# Tuning a helical minibinder against a cyclic nucleotide-binding domain

The target, a bacterial cyclic nucleotide-binding domain-containing protein: MYIQQTDLFKGMDKDFLKQVMDITMKESHEEGEFLFHEGDSAIYSYVLLKGRINVTIGEIGHVVFVVSRPGEAFGWSSLTDRDVYSAAAECREPTRLLKMDRDQFKKILDKDPANGFIFFKRLAGSLGSRLIQSYKQISAASQAGISPSFGTGQTLKSGVNE

The starting binder, 65 residues long: PSEEEKRQERITKEADVKLDEMEAELEAKKAAKKRAGEGDEEAYQALDDEFALDYFLYLQELSKQ

A model of the two together, with the target as the first chain:
């Protein structure tokens, strides 16, 4: 279901959404720009409006997932009290997005615990769906004797770590 | 492609068209503010904020289809 990019805020009233939008910054980025690198301080979370983002890990940039759906959220590790991003995010085409400061958004949720609970429940569901997708890729690669690929494929020999 | 993949592609294309339309409206609103002598950074920021909220609400409704 394509729900995760727009469902984080589903059913929340207009006054709440206005508070969220009041703390957002609209940004435009060119193809090739990085929004953050692995290890950068995780201060911001993002919502894609238009464009395509590759989320990558490691020195050679293994793509672990692609953000391409309007309203899709990414960079939300900043809301889980992690200090740094665990991945990099690169714009693969001209991109329009919303950028939210972690601490300001948490203040909004702290004042509205009912919406906060719903929001984090949905975030957990979205992350769970991404995890299940990763399991499917790992399972398929193991049966084929190929190292898992999260997005585009670079393969490692199976059994290197066995 | 799966039926869900086809649905998501249609939604993305519809959202892109809507974004273009709403950006044109935003620029027209800013131009109207400028003509009325009300165009300053605070007024433009208020229009930007309204745009972001309206587009986000649109995306929420679009996802229900």
């Amino acid at each position: 279901m394509y729900i995760q990019q727009t469902d984080l805020f589903k059913g929340m009233d207009k006054d709440f959404l206005k508070q969220v939008m009041d703390i957002t910054m609209k940004e435009s980025h060119e193809e090739g720009e990085f929004l953050f690198h692995e290890g950068d301080s995780a201060i911001y979370s993002y919502v894609l409006l238009k464009g395509r983002i590759n989320v990558t890990i490691g020195e050679i940039g293994h793509v672990v997932f692609v953000v391409s759906r309007p309203g899709e959220a990414f960079g939300w590790s900043s809301l889980t009290d992690r200090d740094v991003y665990s991945a990099a995010a690169e714009c693969r085409e001209p991109t329009r997005l919303l950028k939210m400061d972690r601490d300001q958004f948490k203040k909004i949720l702290d004042k509205d615990p009912a919406n906060g609970f719903i929001f984090f429940k949905r975030l957990a569901g979205s992350l769970g769906s991404r995890l299940i997708q990763s399991y499917k890729q790992i399972s398929a690669a193991s049966q084929a004797g190929i190292s898992p690929s999260f997005g585009t494929g670079q393969t490692l020999k199976s059994g290197v770590n066995e | 492609p799966s039926e869900e993949e086809k649905r998501q592609e249609r939604i993305t294309k519809e959202a892109d068209v809507k974004l273009d339309e709403m950006e044109a409206e935003l620029e027209a609103k800013k131009a109207a503010k400028k003509r009325a002598g009300e165009g300053d950074e605070e007024a433009y920021q208020a229009l930007d904020d309204e745009f972001a909220l309206d587009y986000f609400l649109y995306l929420q409704e679009l996802s229900k289809q």

The site on the target combines nonpolar side chains (F9, L17, M21, V47, L49, P70, L98) with many basic ones (K14, K18, K26, K50, R69, R96) and the acidic D22. Every structure and binding effect here is a computational prediction, not a measurement.

Each round mutates the running best binder. At first that is the starting design, which has no reliable placement on the target.

## Round 1: E23→L

E23, in the binder's first helix, has no assignable contacts yet. The E23→L variant is predicted to bind less avidly than the running best. It also lacks a reliable placement, so contacts cannot explain the drop.

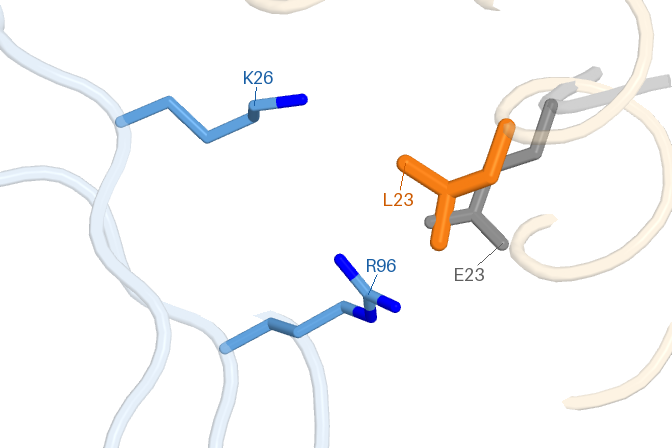
E23→L near target K26 and R96, with the old side chain gray, the new one orange and target residues blue. The close-ups each come from a single predicted structure, whose polar contacts are dashed; a bond that most other predictions lack is treated as absent in the text.

## Round 2: E4→V/E23→M

Two first-helix glutamates, neither with a known partner, become nonpolar. The sequence containing E4→V/E23→M is expected to bind more loosely. Its docking remains uncertain, leaving the cause open, and the starting design stays.

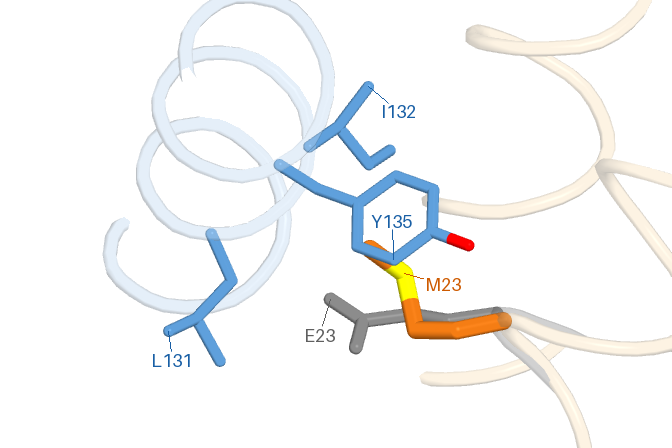
E23→M with target L131, I132 and Y135, the old binder superimposed on the new pose.

## Round 3: D49→K

This mutation reverses the charge of D49, a second-helix residue with no defined contacts. Introduced into this binder, D49→K is a large improvement for predicted binding.

The binder now settles into a definite position, with K49 resting against target D22 and hydrogen-bonding to its backbone. The aspartate probably repelled that acidic residue, whereas lysine brings a complementary charge and a long-reaching hydrogen-bond donor. D49→K is carried forward.

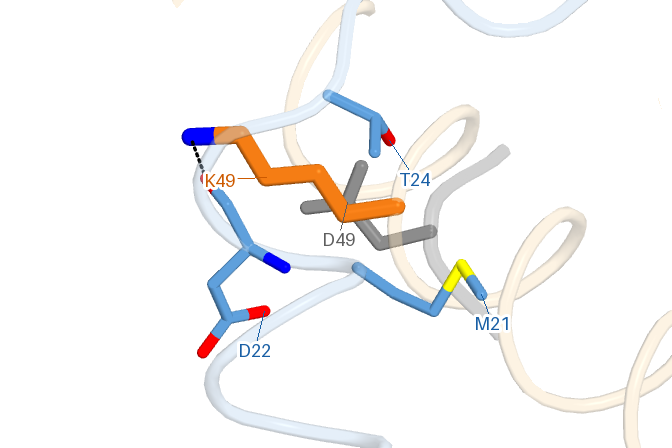
D49→K with target M21, D22 and T24.

## Round 4: K49→L

Leucine replaces the lysine that bonds to the backbone of target D22. So, the K49→L variant versus the running best: the variant is computed to bind far more weakly.

The placement becomes uncertain again. Removing the original acid is evidently not enough, and the position seems to need a positive charge, a donor or both. K49 stays.

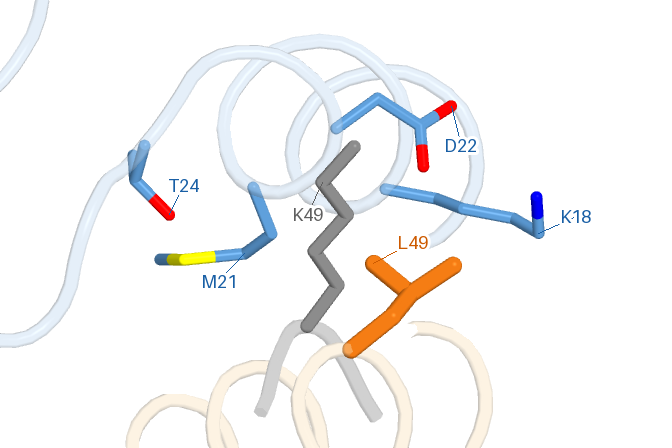
K49→L with target K18, M21, D22 and T24.

## Round 5: D16→N/F56→M

D16 in the first helix touches target K50, while F56 in the second lies against target F9, L17, M21 and V47. In the D16→N/F56→M variant, the binder's modelled hold on the target is stronger.

N16 still touches target K50. M56 trades target F9 for G71 and keeps the other partners, and binder L57 now reaches target L17. Flexible methionine may fit this patch better than a rigid ring, but the two mutations' effects cannot be separated. Both are carried forward.

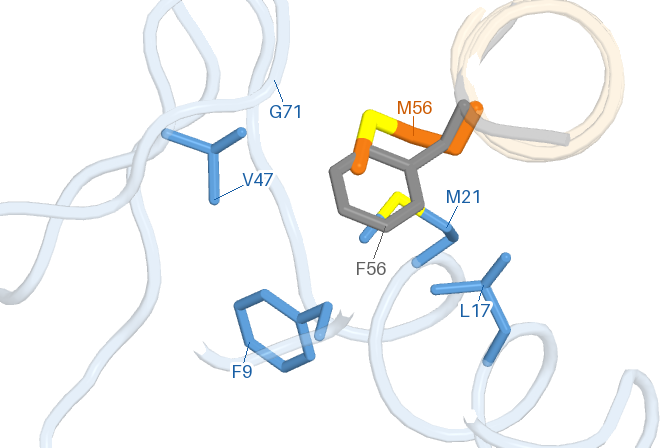
F56→M with target F9, L17, M21, V47 and G71.

## Round 6: F51→Y/L53→M

In the second helix, F51 leans on target K26, and L53 on target L17, K18 and M21. The sequence containing F51→Y/L53→M is predicted to bind far more loosely.

Y51 has no lasting partner, and M53 exchanges target L17 for K14. Binder E23 and A52 also lose their packing against target K26 and M21, respectively. The pair may disturb how both helices sit, though neither mutation can be blamed alone. Both are dropped.

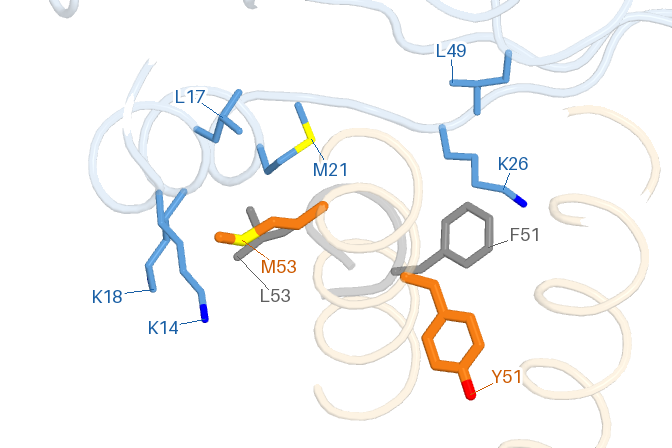
F51→Y/L53→M with target K14, L17, K18, M21, K26 and L49.

## Round 7: E3→A/Q60→N

E3, early in the first helix, makes no persistent contact. Q60, late in the second, hydrogen-bonds to the backbone of target F9 and M12. The sequence containing E3→A/Q60→N is expected to bind with roughly unchanged tightness.

The shorter N60 only grazes target F9 through M12 and L17, and binder L57 loses target L17. This suggests that the glutamine's hydrogen bonds are dispensable, unless E3→A offsets their loss. The running best stands.

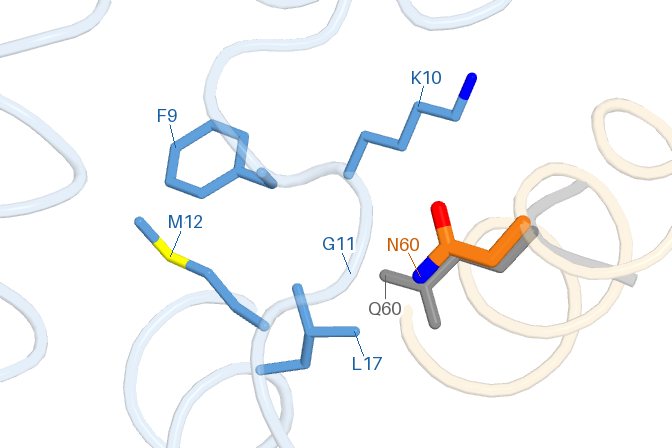
Q60→N with target F9, K10, G11, M12 and L17.

## Round 8: A52→Y/Q60→I

A52 in the second helix sits against target M21 and L98, and Q60 bonds to the target backbone at F9 and M12. Introduced into this binder, A52→Y/Q60→I is a predicted setback for binding.

Y52 touches target K26, L49 and L98, while I60 meets target F9 without hydrogen bonds. Binder E23 and F51 stop packing against target K26, and binder M56 swaps target M21 for L98. The tyrosine may crowd its neighbours, but the lost amide could also matter. Neither mutation is kept.

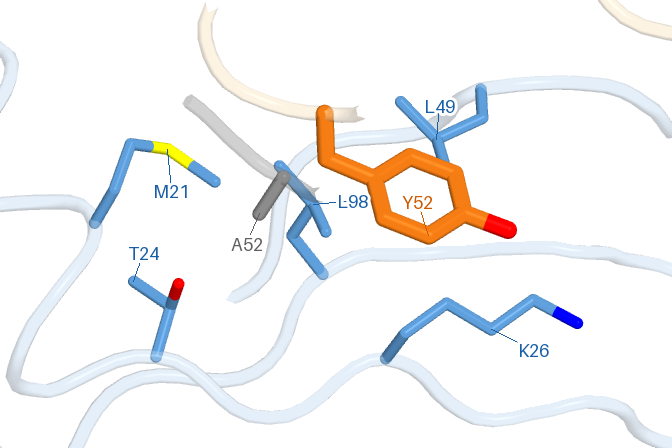
A52→Y with target M21, T24, K26, L49 and L98.

## Round 9: E23→Y

Binder E23 now lies against target K26 and R96, forming salt bridges with both. So, the E23→Y variant versus the running best: they are predicted to bind about the same.

Y23 touches and hydrogen-bonds to the same partners. Binder D48 gains a salt bridge to target K26, but binder K30 comes close to that like charge, and binder D20 loses its bridge to target R96. The gains and losses plausibly cancel, and E23 stays.

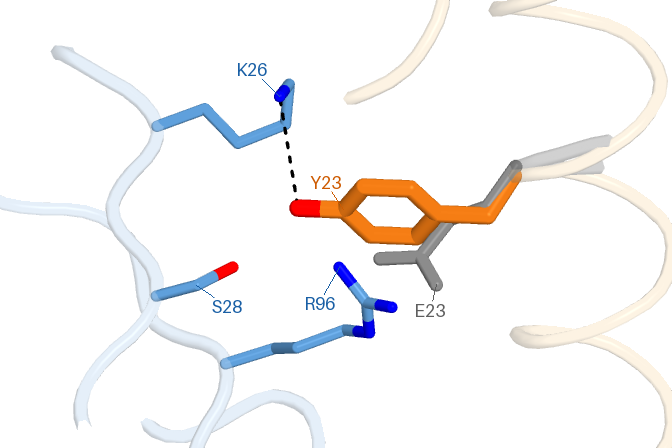
E23→Y with target K26, S28 and R96.

## Round 10: F51→D/Q60→I

This pair replaces the ring lying on target K26 and the amide bonded to target F9 and M12. In the F51→D/Q60→I variant, the binder's computed hold is far weaker.

D51 forms a salt bridge with target K26, I60 touches target F9, and binder A52 loses target M21. An exposed charge pair may be a poor substitute for a ring against lysine's hydrocarbon stem. However, Q60→I was also part of the round 8 setback and may share the blame. The pair is discarded.

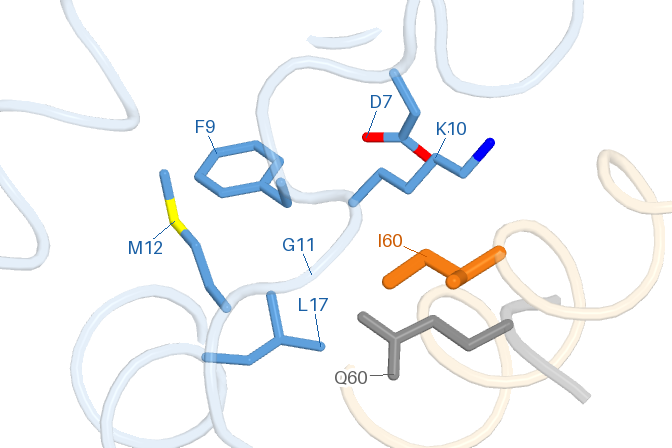
Q60→I with target D7, F9, K10, G11, M12 and L17.

## Round 11: M56→T

Binder M56 spans target L17, M21, V47 and G71. The M56→T variant is expected to bind less avidly than the running best.

T56 reaches only target M21, and binder L57 loses target L17. Threonine is probably too short and polar to cover this patch, and its β-branching is less suited to a helix. M56 stays.

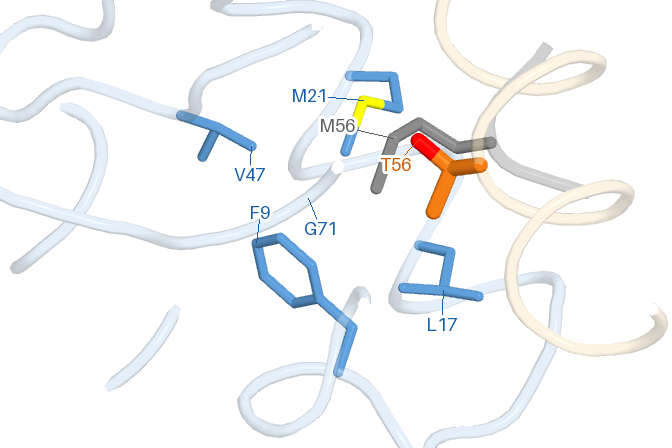
M56→T with target F9, L17, M21, V47 and G71.

## Round 12: D48→Q

D48 in the second helix only brushes target K26. The sequence containing D48→Q is modelled to bind about as tightly as before.

The longer Q48 rests against that lysine, but the added contact may merely make up for the lost charge attraction. The mutation is not kept.

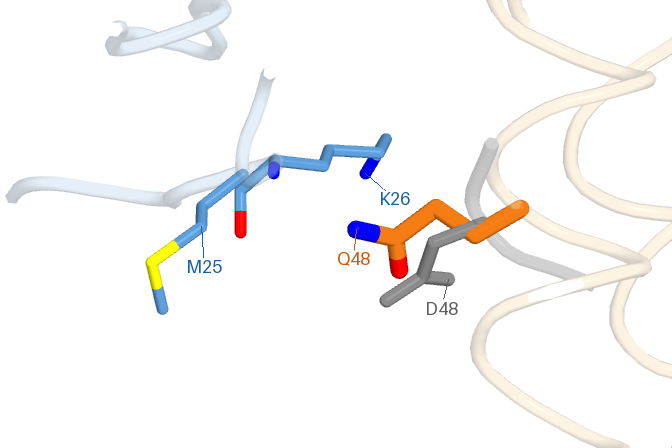
D48→Q with target M25 and K26.

## Round 13: L53→Y

Binder L53 covers target L17, K18 and M21. Introduced into this binder, L53→Y is a roughly neutral change for predicted binding.

Y53 keeps the same partners, suggesting there is room for a ring but little to gain from one. Leucine remains.

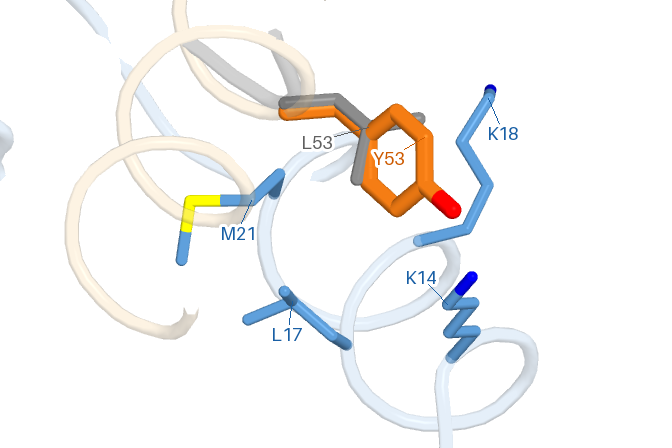
L53→Y with target K14, L17, K18 and M21.

## Round 14: K49→R

Arginine replaces the lysine that touches target D22 and bonds to its backbone. So, the K49→R variant versus the running best: their computed binding is about equal.

R49 preserves both interactions, and binder D48 settles against target K26. Together with the aspartate and leucine results, this points to a need for a long, positive donor. K49 is retained.

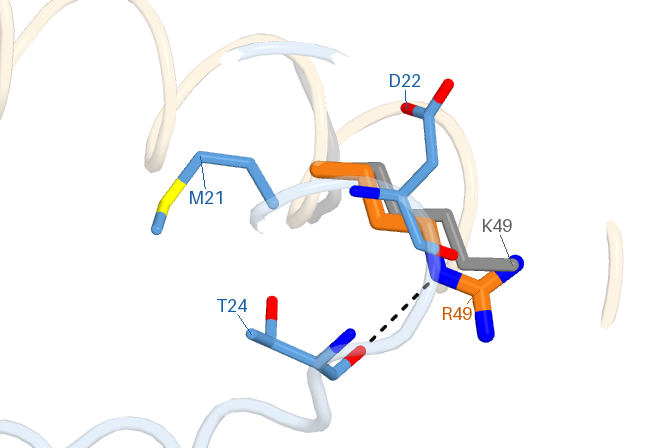
K49→R with target M21, D22 and T24.

## Round 15: L53→F

The leucine against target L17, K18 and M21 now becomes phenylalanine. In the L53→F variant, the binder's predicted hold is essentially unchanged.

F53 meets the same residues as leucine and tyrosine do, so covering this surface appears to matter more than exact shape. The running best keeps L53.

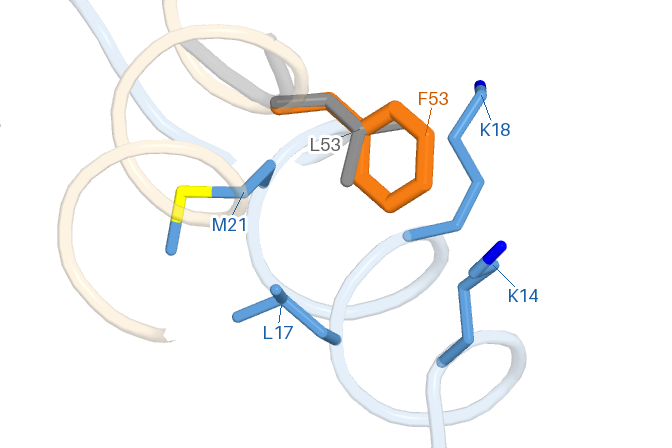
L53→F with target K14, L17, K18 and M21.

## Round 16: L19→H

L19 in the first helix contacts target L49 and K50. The L19→H variant is predicted to bind more avidly than the running best.

H19 keeps target K50 and exchanges target L49 for R96. Binder D48 gains packing against target K26 as binder E23 loses it, and binder D20 loses its salt bridge to target R96. A polar ring may suit these basic neighbours better than leucine does, though such mixed changes do not settle the reason. L19→H is carried forward.

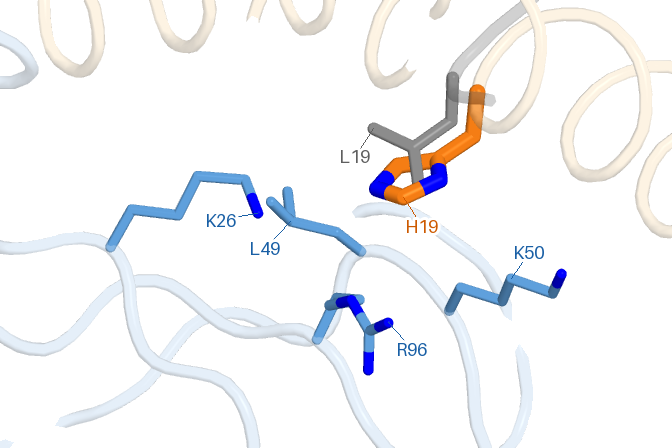
L19→H with target K26, L49, K50 and R96.

## The overall best

The best design carries D16→N/L19→H/D49→K/F56→M. It has a confidently modelled interface and is predicted to bind far better than the start.

Its sequence: PSEEEKRQERITKEANVKHDEMEAELEAKKAAKKRAGEGDEEAYQALDKEFALDYMLYLQELSKQ

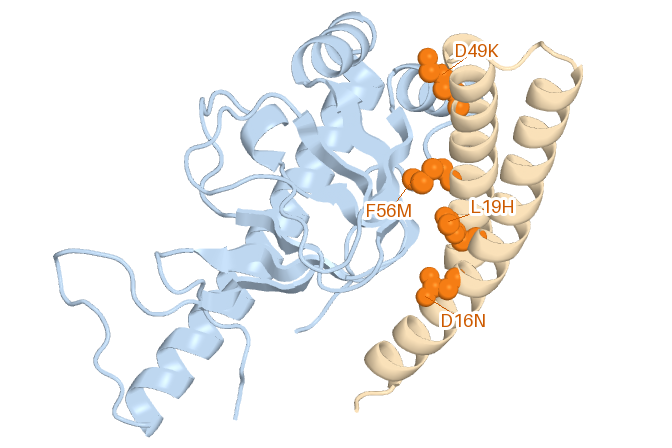
The whole final complex, with the target pale blue, the binder pale orange and side chains that differ from the start as orange spheres.

## What this target wants

Most clearly, the predictions favor lysine or arginine at binder position 49, hydrogen-bonded to the backbone of target D22.

Further along the second helix, they favor nonpolar coverage of target L17, M21, V47 and L98. The best design supplies this with a small alanine at 52, a long methionine at 56 and leucine at 53, where phenylalanine or tyrosine does about as well. Binder F51 rests on target K26, and an amide side chain suits position 60, near target F9.

On the first helix, they favor polar residues facing target K26, K50 and R96: histidine at 19 and glutamate or tyrosine at 23, accompanied by binder N16 and D20.

The predictions argue against aspartate or leucine at 49, threonine at 56 and, at least in the starting design, leucine at 23. E4→V/E23→M, F51→Y/L53→M, A52→Y/Q60→I and F51→D/Q60→I are also disfavored, though only as pairs, since none of those mutations is tested alone.